Target, a four helix bundle protein from Bacteroidota: MEKRYDLEERLVQFAGESIKFCNSLGNTFAENHLKGQLIRSACGACLNYGEAQGAESKKDFAHKNGIVLKELKESRSTLKILAYSEFGDVKLRDVLLCETEELCAIFGRIITSARKNLGQ

Starting antibody Fv, with heavy and light chains each numbered sequentially: VH: QVQLVQSGAEVKKPGSSVKVSCKASGGTFNDYSISWVRQAPGQGLEYLGWISSVSGFVKYNEKFKGRVTITADKSTSTAYMELSSLRSEDTAVYYCARHYLAFFSAEDSRWYWGQGTMVTVSS VL: DVVMTQSPLSLPVTLGQPASISCRSSQSLDESYGKYFFYWFQQRPGQSPRRLIYKVSNRDSGVPDRFSGSGSGTDFTLKISRVEAEDVGVYYCMQFLPGSSTFGQGTKLEIK

Folding the sequences together gives this model.
């Protein structure tokens, strides 16, 4: 039987690695702005997921995980902008972008499932 | 127990294409990634690319840019690798491997490998 | 591209003796991604590859404890404390990154 992954731990690692990636950015105005944006959204996804685990109802759970997904989508867009602009370490940026795609898909399914259960 | 069963050996002419299938048996590849690796006779392993069954996201080894296409069909638990514009140096055994990959997670799952598919490119 | 260079490429070993295989990367893997994405694989004659070690030093399930991995930066090592007959095969190091995953050339381990 294959082990289940810890989604909270996965989000912590994503945020931490996003911060480390930002160390490869330069000090132009655009790069400083984008690193601030990425750090905020990546950390926000992790922190909001922690709050979602304390949800008091299925409706509250869906709403709080919607905020997590919003933060992940912002992280994804910021990473895409960084990729288009050719900023930062290419290999770590690619890993982060791939992980962000996985996380967005996971949370999309979580929210879809939660909303389906409410529509009963 | 998961098994990956690949399509049978193929003999191809230069300039043609080949499509190798990789089907999960005794399980699925939902929530997993599928990697493709090849090995020319007497040579080492060479990475081709991977696909996420979660997001559908695909990444290719830059060396094969434009010639390799990796796809998956969740409903049949089957992944595909297509290599076009075949050359004699593409003669190799082609492997698929199913694995869980959370980039940065401390958790990692066992890799399950297909039996390999021999593709021979000759005139 | 990250180039993975193994040494030796051929490793004859007396049964029961230790073996050591070196893998050097063309760029440092000290960043967190290297910590998560460095593997050792074994390929026995006529078989598909099998992962032995993940994340530099963790043994996969079912891998004997005579296998150990270590390293950081650009230098990584696979050790076999006491070679057994079933250890014959080719050993590959690998760094696994989206779009740029690469294997070492392989080290063929043989019993003298």
């Amino acid at each position: 039987m294959e082990k289940r992954y810890d989604l909270e731990e996965r989000l912590v690692q994503f945020a931490g690695e996003s911060i480390k990636f930002c160390n490869s950015l330069g000090n132009t105005f655009a790069e400083n702005h984008l690193k601030g944006q990425l750090i905020r959204s990546a950390c926000g996804a992790c922190l909001n997921y922690g709050e979602a685990q304390g949800a008091e109802s299925k409706k509250d759970f869906a709403h709080k995980n919607g905020i997590v997904l919003k933060e992940l989508k912002e992280s994804r867009s910021t990473l895409k902008i960084l990729a288009y602009s050719e900023f930062g370490d290419v290999k770590l940026r690619d890993v982060l972008l791939c992980e962000t795609e996985e996380l967005c898909a996971i949370f999309g399914r979580i929210i879809t499932s939660a909303r389906k259960n409410l529509g009963q | 127990q998961v098994q990956l069963v690949q399509s049978g050996a193929e003999v191809k002419k230069p300039g043609s294409s080949v499509k190798v299938s990789c089907k999960a048996s005794g399980g699925t590849f939902n929530d997993y990634s599928i990697s493709w690796v090849r090995q020319a006779p007497g040579q080492g392993l060479e990475y081709l690319g991977w696909i996420s069954s979660v997001s559908g996201f695909v990444k290719y080894n830059e060396k094969f840019k434009g010639r390799v296409t990796i796809t998956a069909d969740k409903s049949t638990s089957t992944a595909y690798m297509e290599l076009s514009s075949l050359r004699s140096e593409d003669t190799a055994v082609y492997y698929c491997a199913r694995h869980y990959l959370a980039f940065f997670s401390a958790e990692d799952s066992r890799w399950y490998w297909g039996q390999g598919t021999m593709v021979t490119v000759s005139s | 591209d990250v180039v993975m260079t193994q040494s030796p490429l051929s490793l004859p070993v007396t049964l029961g003796q230790p073996a050591s295989i070196s893998c050097r990367s063309s760029q440092s893997l000290d960043e967190s991604y290297g910590k998560y994405f460095f593997y050792w694989f074994q390929q026995r004659p006529g078989q598909s590859p099998r992962r032995l070690i993940y994340k530099v030093s963790n043994r996969d399930s079912g891998v004997p404890d005579r296998f150990s991995g270590s390293g950081s930066g650009t230098d990584f090592t696979l050790k076999i404390s006491r070679v057994e007959a079933e250890d014959v095969g080719v050993y590959y190091c690998m760094q696994f990154l989206p779009g740029s995953s690469t294997f070492g050339q392989g080290t063929k381990l043989e019993i003298k």

All structures and binding effects described here are computed, not measured.

## Variant 1

What happens to predicted affinity when heavy S52P is introduced?

Result: Predicted affinity falls, so the starting design remains the reference for comparison. In CDR-H2, serine hydrogen-bonds to target E102. Proline has no hydroxyl to donate and rests against target E101 instead. The binder shifts, and heavy S55 also loses its bond to target E102. Heavy S33 picks up a bond to that glutamate, apparently without making up the loss.

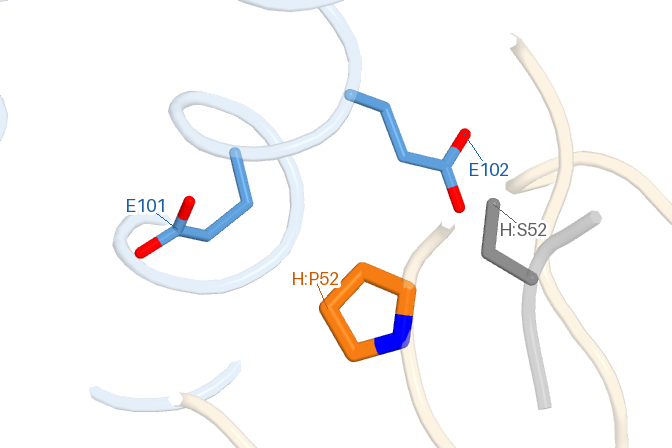
Heavy S52P beside target E101 and E102, with the old side chain gray, the new one orange and target residues blue. In every panel, a dashed line is a polar contact in that particular model; the text follows the consensus of the predictions, so the two can differ.

## Variant 2

Should light Y33F be considered a gain-of-binding variant?

Result: No, it is predicted to be neutral, and the reference stays. This CDR-L1 ring still touches target L92 and now also meets K91. The tyrosine hydroxyl seems dispensable in this pose.

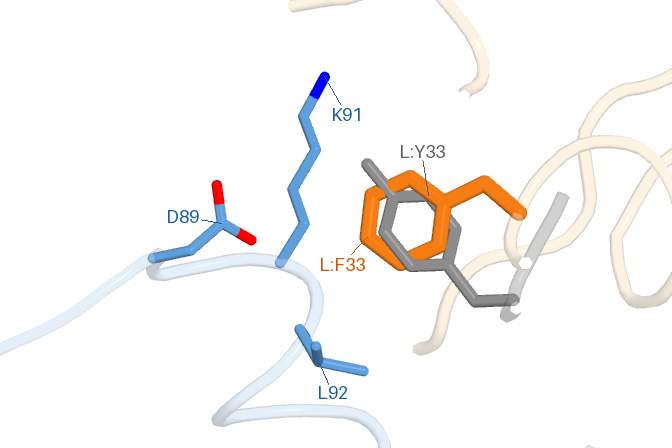
Light Y33F with target D89, K91 and L92.

## Variant 3

If you tried heavy W50K + heavy F103L + light Y33I + light L97Y, what would you anticipate for binding?

Result: A predicted decline, so none is kept. Heavy W50 lies against target C98, whereas lysine finds no lasting partner. Leucine at heavy 103 keeps target V95 but gives up C98 and E99. Both light mutations add contact with target V95. Stripping aromatic cover from target C98 may outweigh those additions, though no single mutation can be blamed.

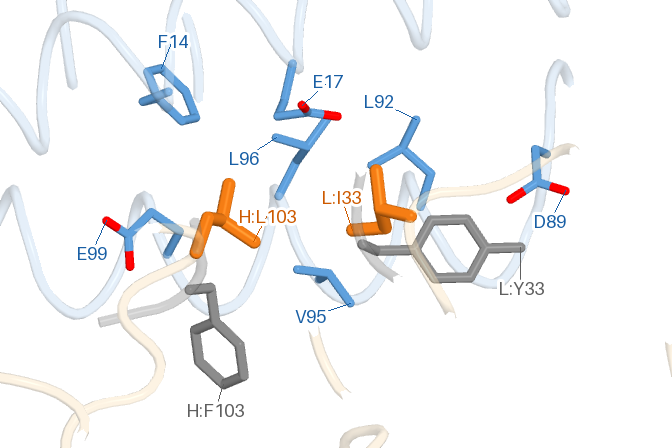
Heavy F103L and light Y33I among target residues including E17, L92, V95 and E99.

## Variant 4

Does heavy F57T improve binding, or is it a liability?

Result: It improves predicted binding and becomes the reference. The CDR-H2 phenylalanine presses on target C98 and E101, which the smaller threonine only grazes, while heavy V54 gains contact with target E102. A small polar side chain may suit this acidic stretch of helix better and let the loop settle.

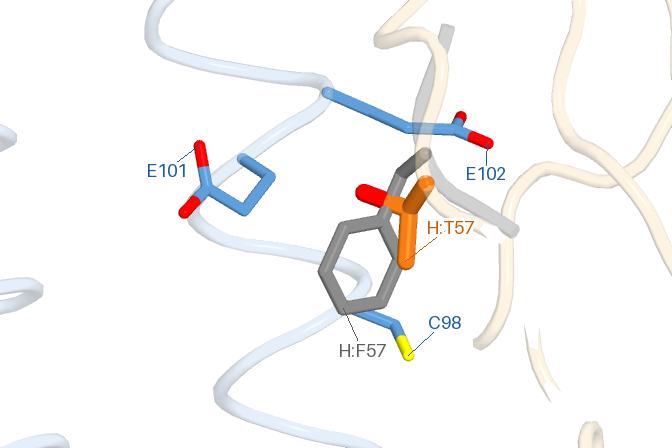
Heavy F57T with target C98, E101 and E102.

## Variant 5

What happens to affinity when heavy Y112W is introduced?

Result: Computed affinity holds steady, and tyrosine stays. This CDR-H3 residue has no persistent contact with the target, and even tryptophan only brushes target E2. The position is probably too peripheral for a larger ring to help.

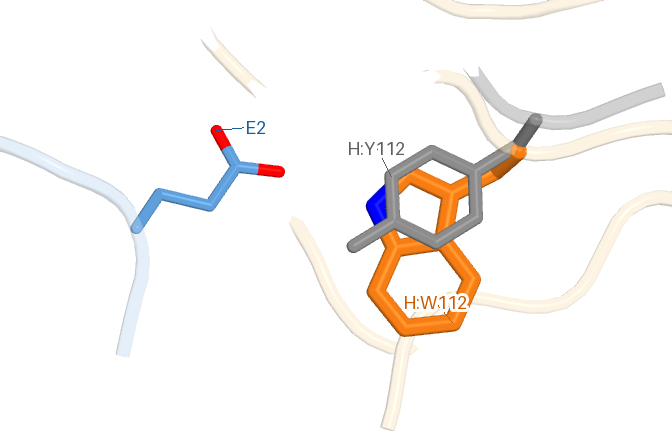
Heavy Y112W near target E2.

## Variant 6

Should heavy Y100L count as a gain-of-binding variant?

Result: No, modelled binding is about the same, and the reference stands. Leucine sits against target Y5 as the CDR-H3 tyrosine does, suggesting that this contact needs no aromatic ring.

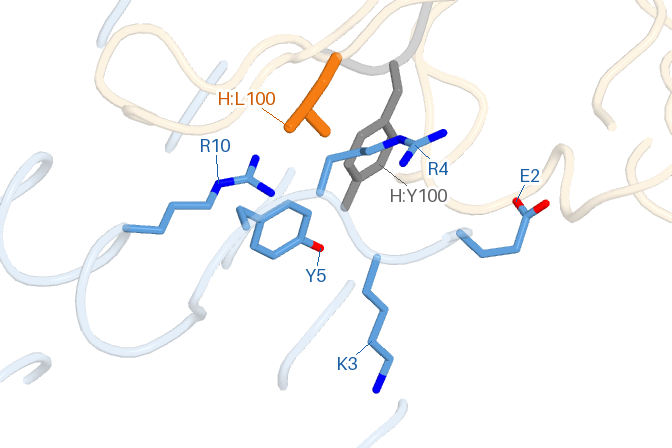
Heavy Y100L with target E2 through Y5 and R10.

## Variant 7

If you tried heavy Y100W, what outcome would you anticipate?

Result: Essentially no change in predicted binding, so it is not adopted. Tryptophan also leans on target Y5 and finds no new partner. With leucine, tyrosine and tryptophan faring alike, size appears to matter little here.

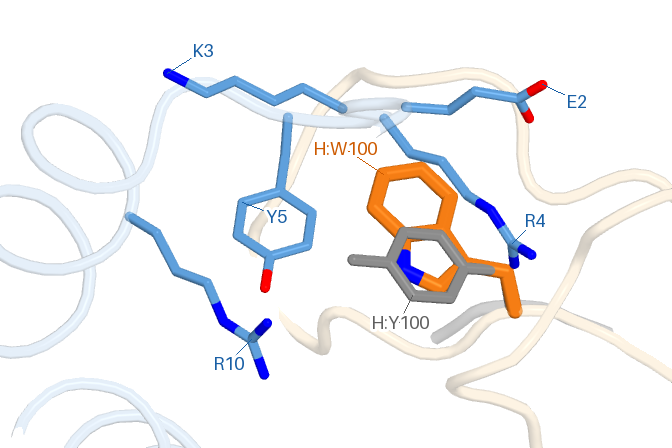
Heavy Y100W with target E2 through Y5 and R10.

## Variant 8

Does heavy V54Y + heavy F103L + heavy S105A + light Y36N improve binding, or is it a liability?

Result: It is a predicted liability and is set aside. Tyrosine at heavy 54 trades target E102 for A105 while keeping I106, and heavy S55 stops packing against target E102. Heavy 105 loses a backbone hydrogen bond with target Q13. Leucine at heavy 103 retains its partners this time, and light 36 still only skims target E17. The losses at target E102 and Q13 are plausible causes, but they cannot be separated.

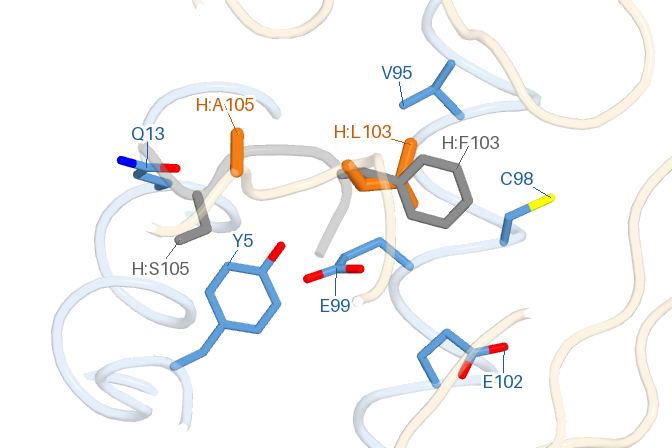
Heavy F103L and heavy S105A with target Y5, Q13, V95, C98, E99 and E102.

## Variant 9

What happens to affinity when heavy S105Y enters the binder?

Result: Predicted affinity rises, and this variant, still carrying heavy F57T, becomes the reference. With serine, this CDR-H3 position makes a backbone hydrogen bond with target Q13. Tyrosine instead spreads across target Y5, D6, E9 and R10, where a loop meets a helix. Backbone hydrogen bonds also appear between heavy N30, L101 and F103 and target R109, R10 and E99, respectively. A broad ring with a polar tip likely suits this charged surface and may steady the surrounding loop.

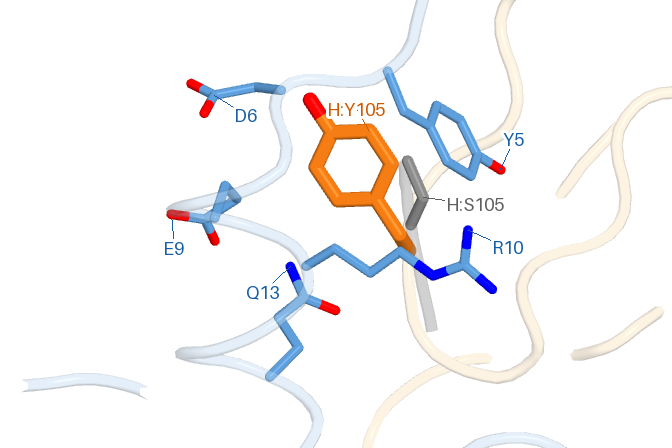
Heavy S105Y with target Y5, D6, E9, R10 and Q13.

## Variant 10

Should heavy E107S be considered a gain-of-binding variant?

Result: No, the computed effect is neutral, and glutamate stays. This CDR-H3 position loses its backbone hydrogen bond with target Y5, and heavy L101 loses its own with target R10. Neither bond seems to contribute much.

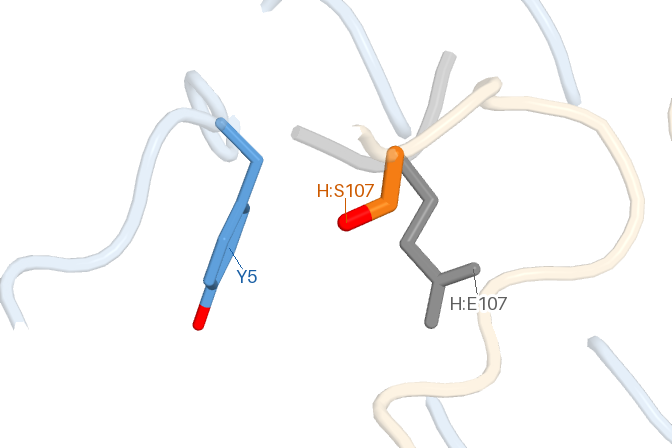
Heavy E107S beside target Y5.

## Variant 11

If you tried heavy V54Y + Y105V + A106T + D108S, what would you expect for binding?

Result: A large predicted decline, leaving the reference in place. The variant cannot be placed reliably on the target, so its contacts are unknown. In the reference, heavy V54 and D108 touch the target only lightly and heavy A106 has no regular partner, while heavy Y105 covers target Y5, D6, E9 and R10. Losing that ring is a natural suspect, but the other mutations may contribute.

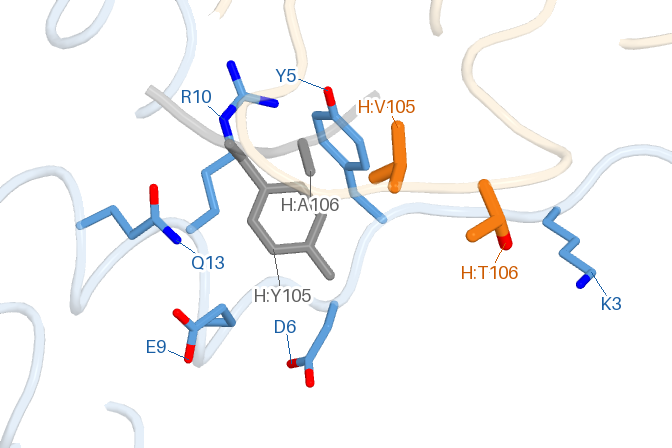
Heavy Y105V + A106T laid onto the reference pose, near target K3, Y5, D6, E9, R10 and Q13.

## Variant 12

Does heavy F104E improve binding, or is it a liability?

Result: It is predicted to be a severe liability, so phenylalanine stays. This CDR-H3 ring nestles against target L92, V95 and L96, flanked by Q13, E17 and E99. No trustworthy pose emerges for the variant. Glutamate would presumably bury a charge against hydrophobic side chains while being repelled by the neighboring acids.

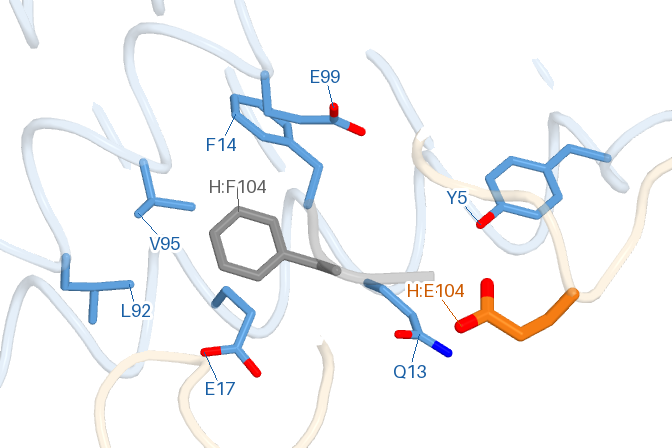
Heavy F104E laid onto the reference pose, among target residues including E17, L92, V95 and E99.

## Variant 13

What happens to affinity when heavy S53G + Y100T + F103P + D108I is introduced?

Result: Modelled affinity rises, giving a new reference. Threonine at heavy 100 lets go of target Y5 and R10. Proline at heavy 103 leaves target V95, C98 and E99 and just reaches Q13. Heavy 53 still lacks a steady partner, and heavy 108 still grazes target K3 and Y5.

These local changes do not explain the gain. The binder also shifts, bringing heavy S52 against target E102 and heavy V54 against target E102 and I106, although some hydrogen bonds are lost. Flexible glycine and rigid proline may reshape their loops, but the credit belongs to the whole set.

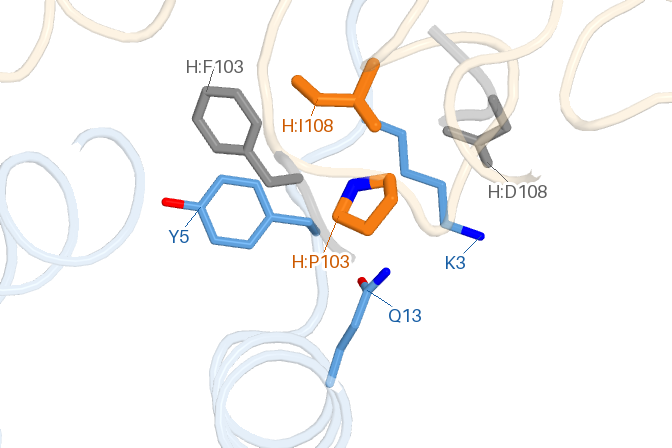
Heavy F103P + D108I near target K3, Y5 and Q13, with the old binder laid onto the new pose.

## Variant 14

Should heavy S55I be considered a gain-of-binding variant?

Result: No, predicted binding drops sharply, and serine stays. It fits against target E101 and E102, whereas isoleucine meets only E101. The pose moves, and heavy S52, V54 and K59 lose their packing against target E102, I106 and C98, respectively. Despite new contacts elsewhere, the bulky, nonpolar branch probably pries CDR-H2 away from this acidic surface.

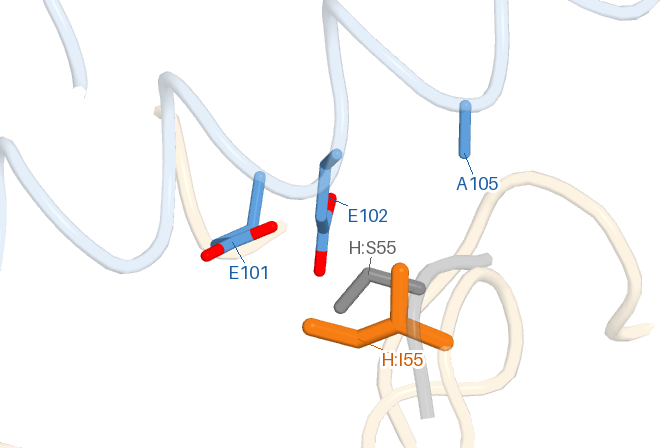
Heavy S55I with target E101, E102 and A105.

## Variant 15

If you tried light F37S, what outcome for binding would you anticipate?

Result: Essentially no predicted change, and the reference holds. In this pose the CDR-L1 ring only brushes target V95, so little seems lost when serine fails to reach it. Other changes may cancel out: light S32 loses contact with target L92, for example, while light Y33 gains it.

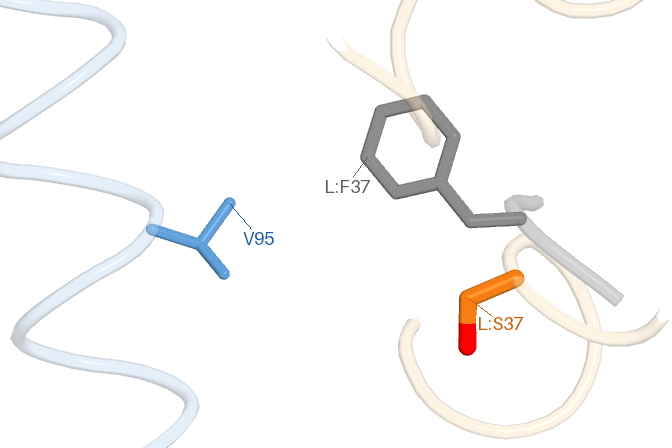
Light F37S beside target V95.

## What the target wants

The best design is variant 13, carrying heavy S53G + F57T + Y100T + F103P + S105Y + D108I. It is predicted to bind far better than the start, and its interface is modelled with confidence.

Its sequence: VH: QVQLVQSGAEVKKPGSSVKVSCKASGGTFNDYSISWVRQAPGQGLEYLGWISGVSGTVKYNEKFKGRVTITADKSTSTAYMELSSLRSEDTAVYYCARHTLAPFYAEISRWYWGQGTMVTVSS VL: DVVMTQSPLSLPVTLGQPASISCRSSQSLDESYGKYFFYWFQQRPGQSPRRLIYKVSNRDSGVPDRFSGSGSGTDFTLKISRVEAEDVGVYYCMQFLPGSSTFGQGTKLEIK

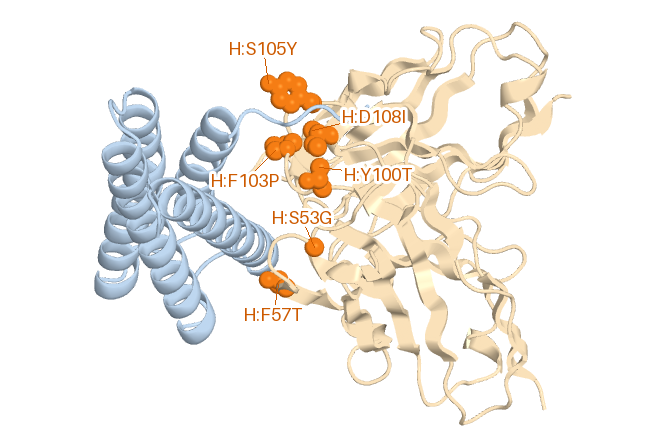
The final complex, with the target pale blue, the binder pale orange and side chains that differ from the start as orange spheres.

The predictions favor aromatic residues at heavy 104 and 105. In the final pose, heavy F104 lies against target E9, R10 and Q13, and heavy Y105 against target Y5 and D6. The hydrophobic patch around target V95, L96 and C98 is covered by rings and nonpolar side chains from light Y33, L97 and P98 and heavy W50 and L101.

Near target E101 and E102, they favor compact side chains: serine at heavy 52 and 55, and threonine at heavy 57. Salt bridges from heavy D31 to target R109 and from heavy R98 to target E2 appear in both the starting and final designs, though no variant tests them.

The predictions argue against proline at heavy 52, isoleucine at heavy 55 and, at least in the earlier pose, negative charge at heavy 104. Heavy V54Y and F103L occur only in losing combinations, so their individual effects remain uncertain. Larger rings at heavy 100 or 112 bring no computed benefit.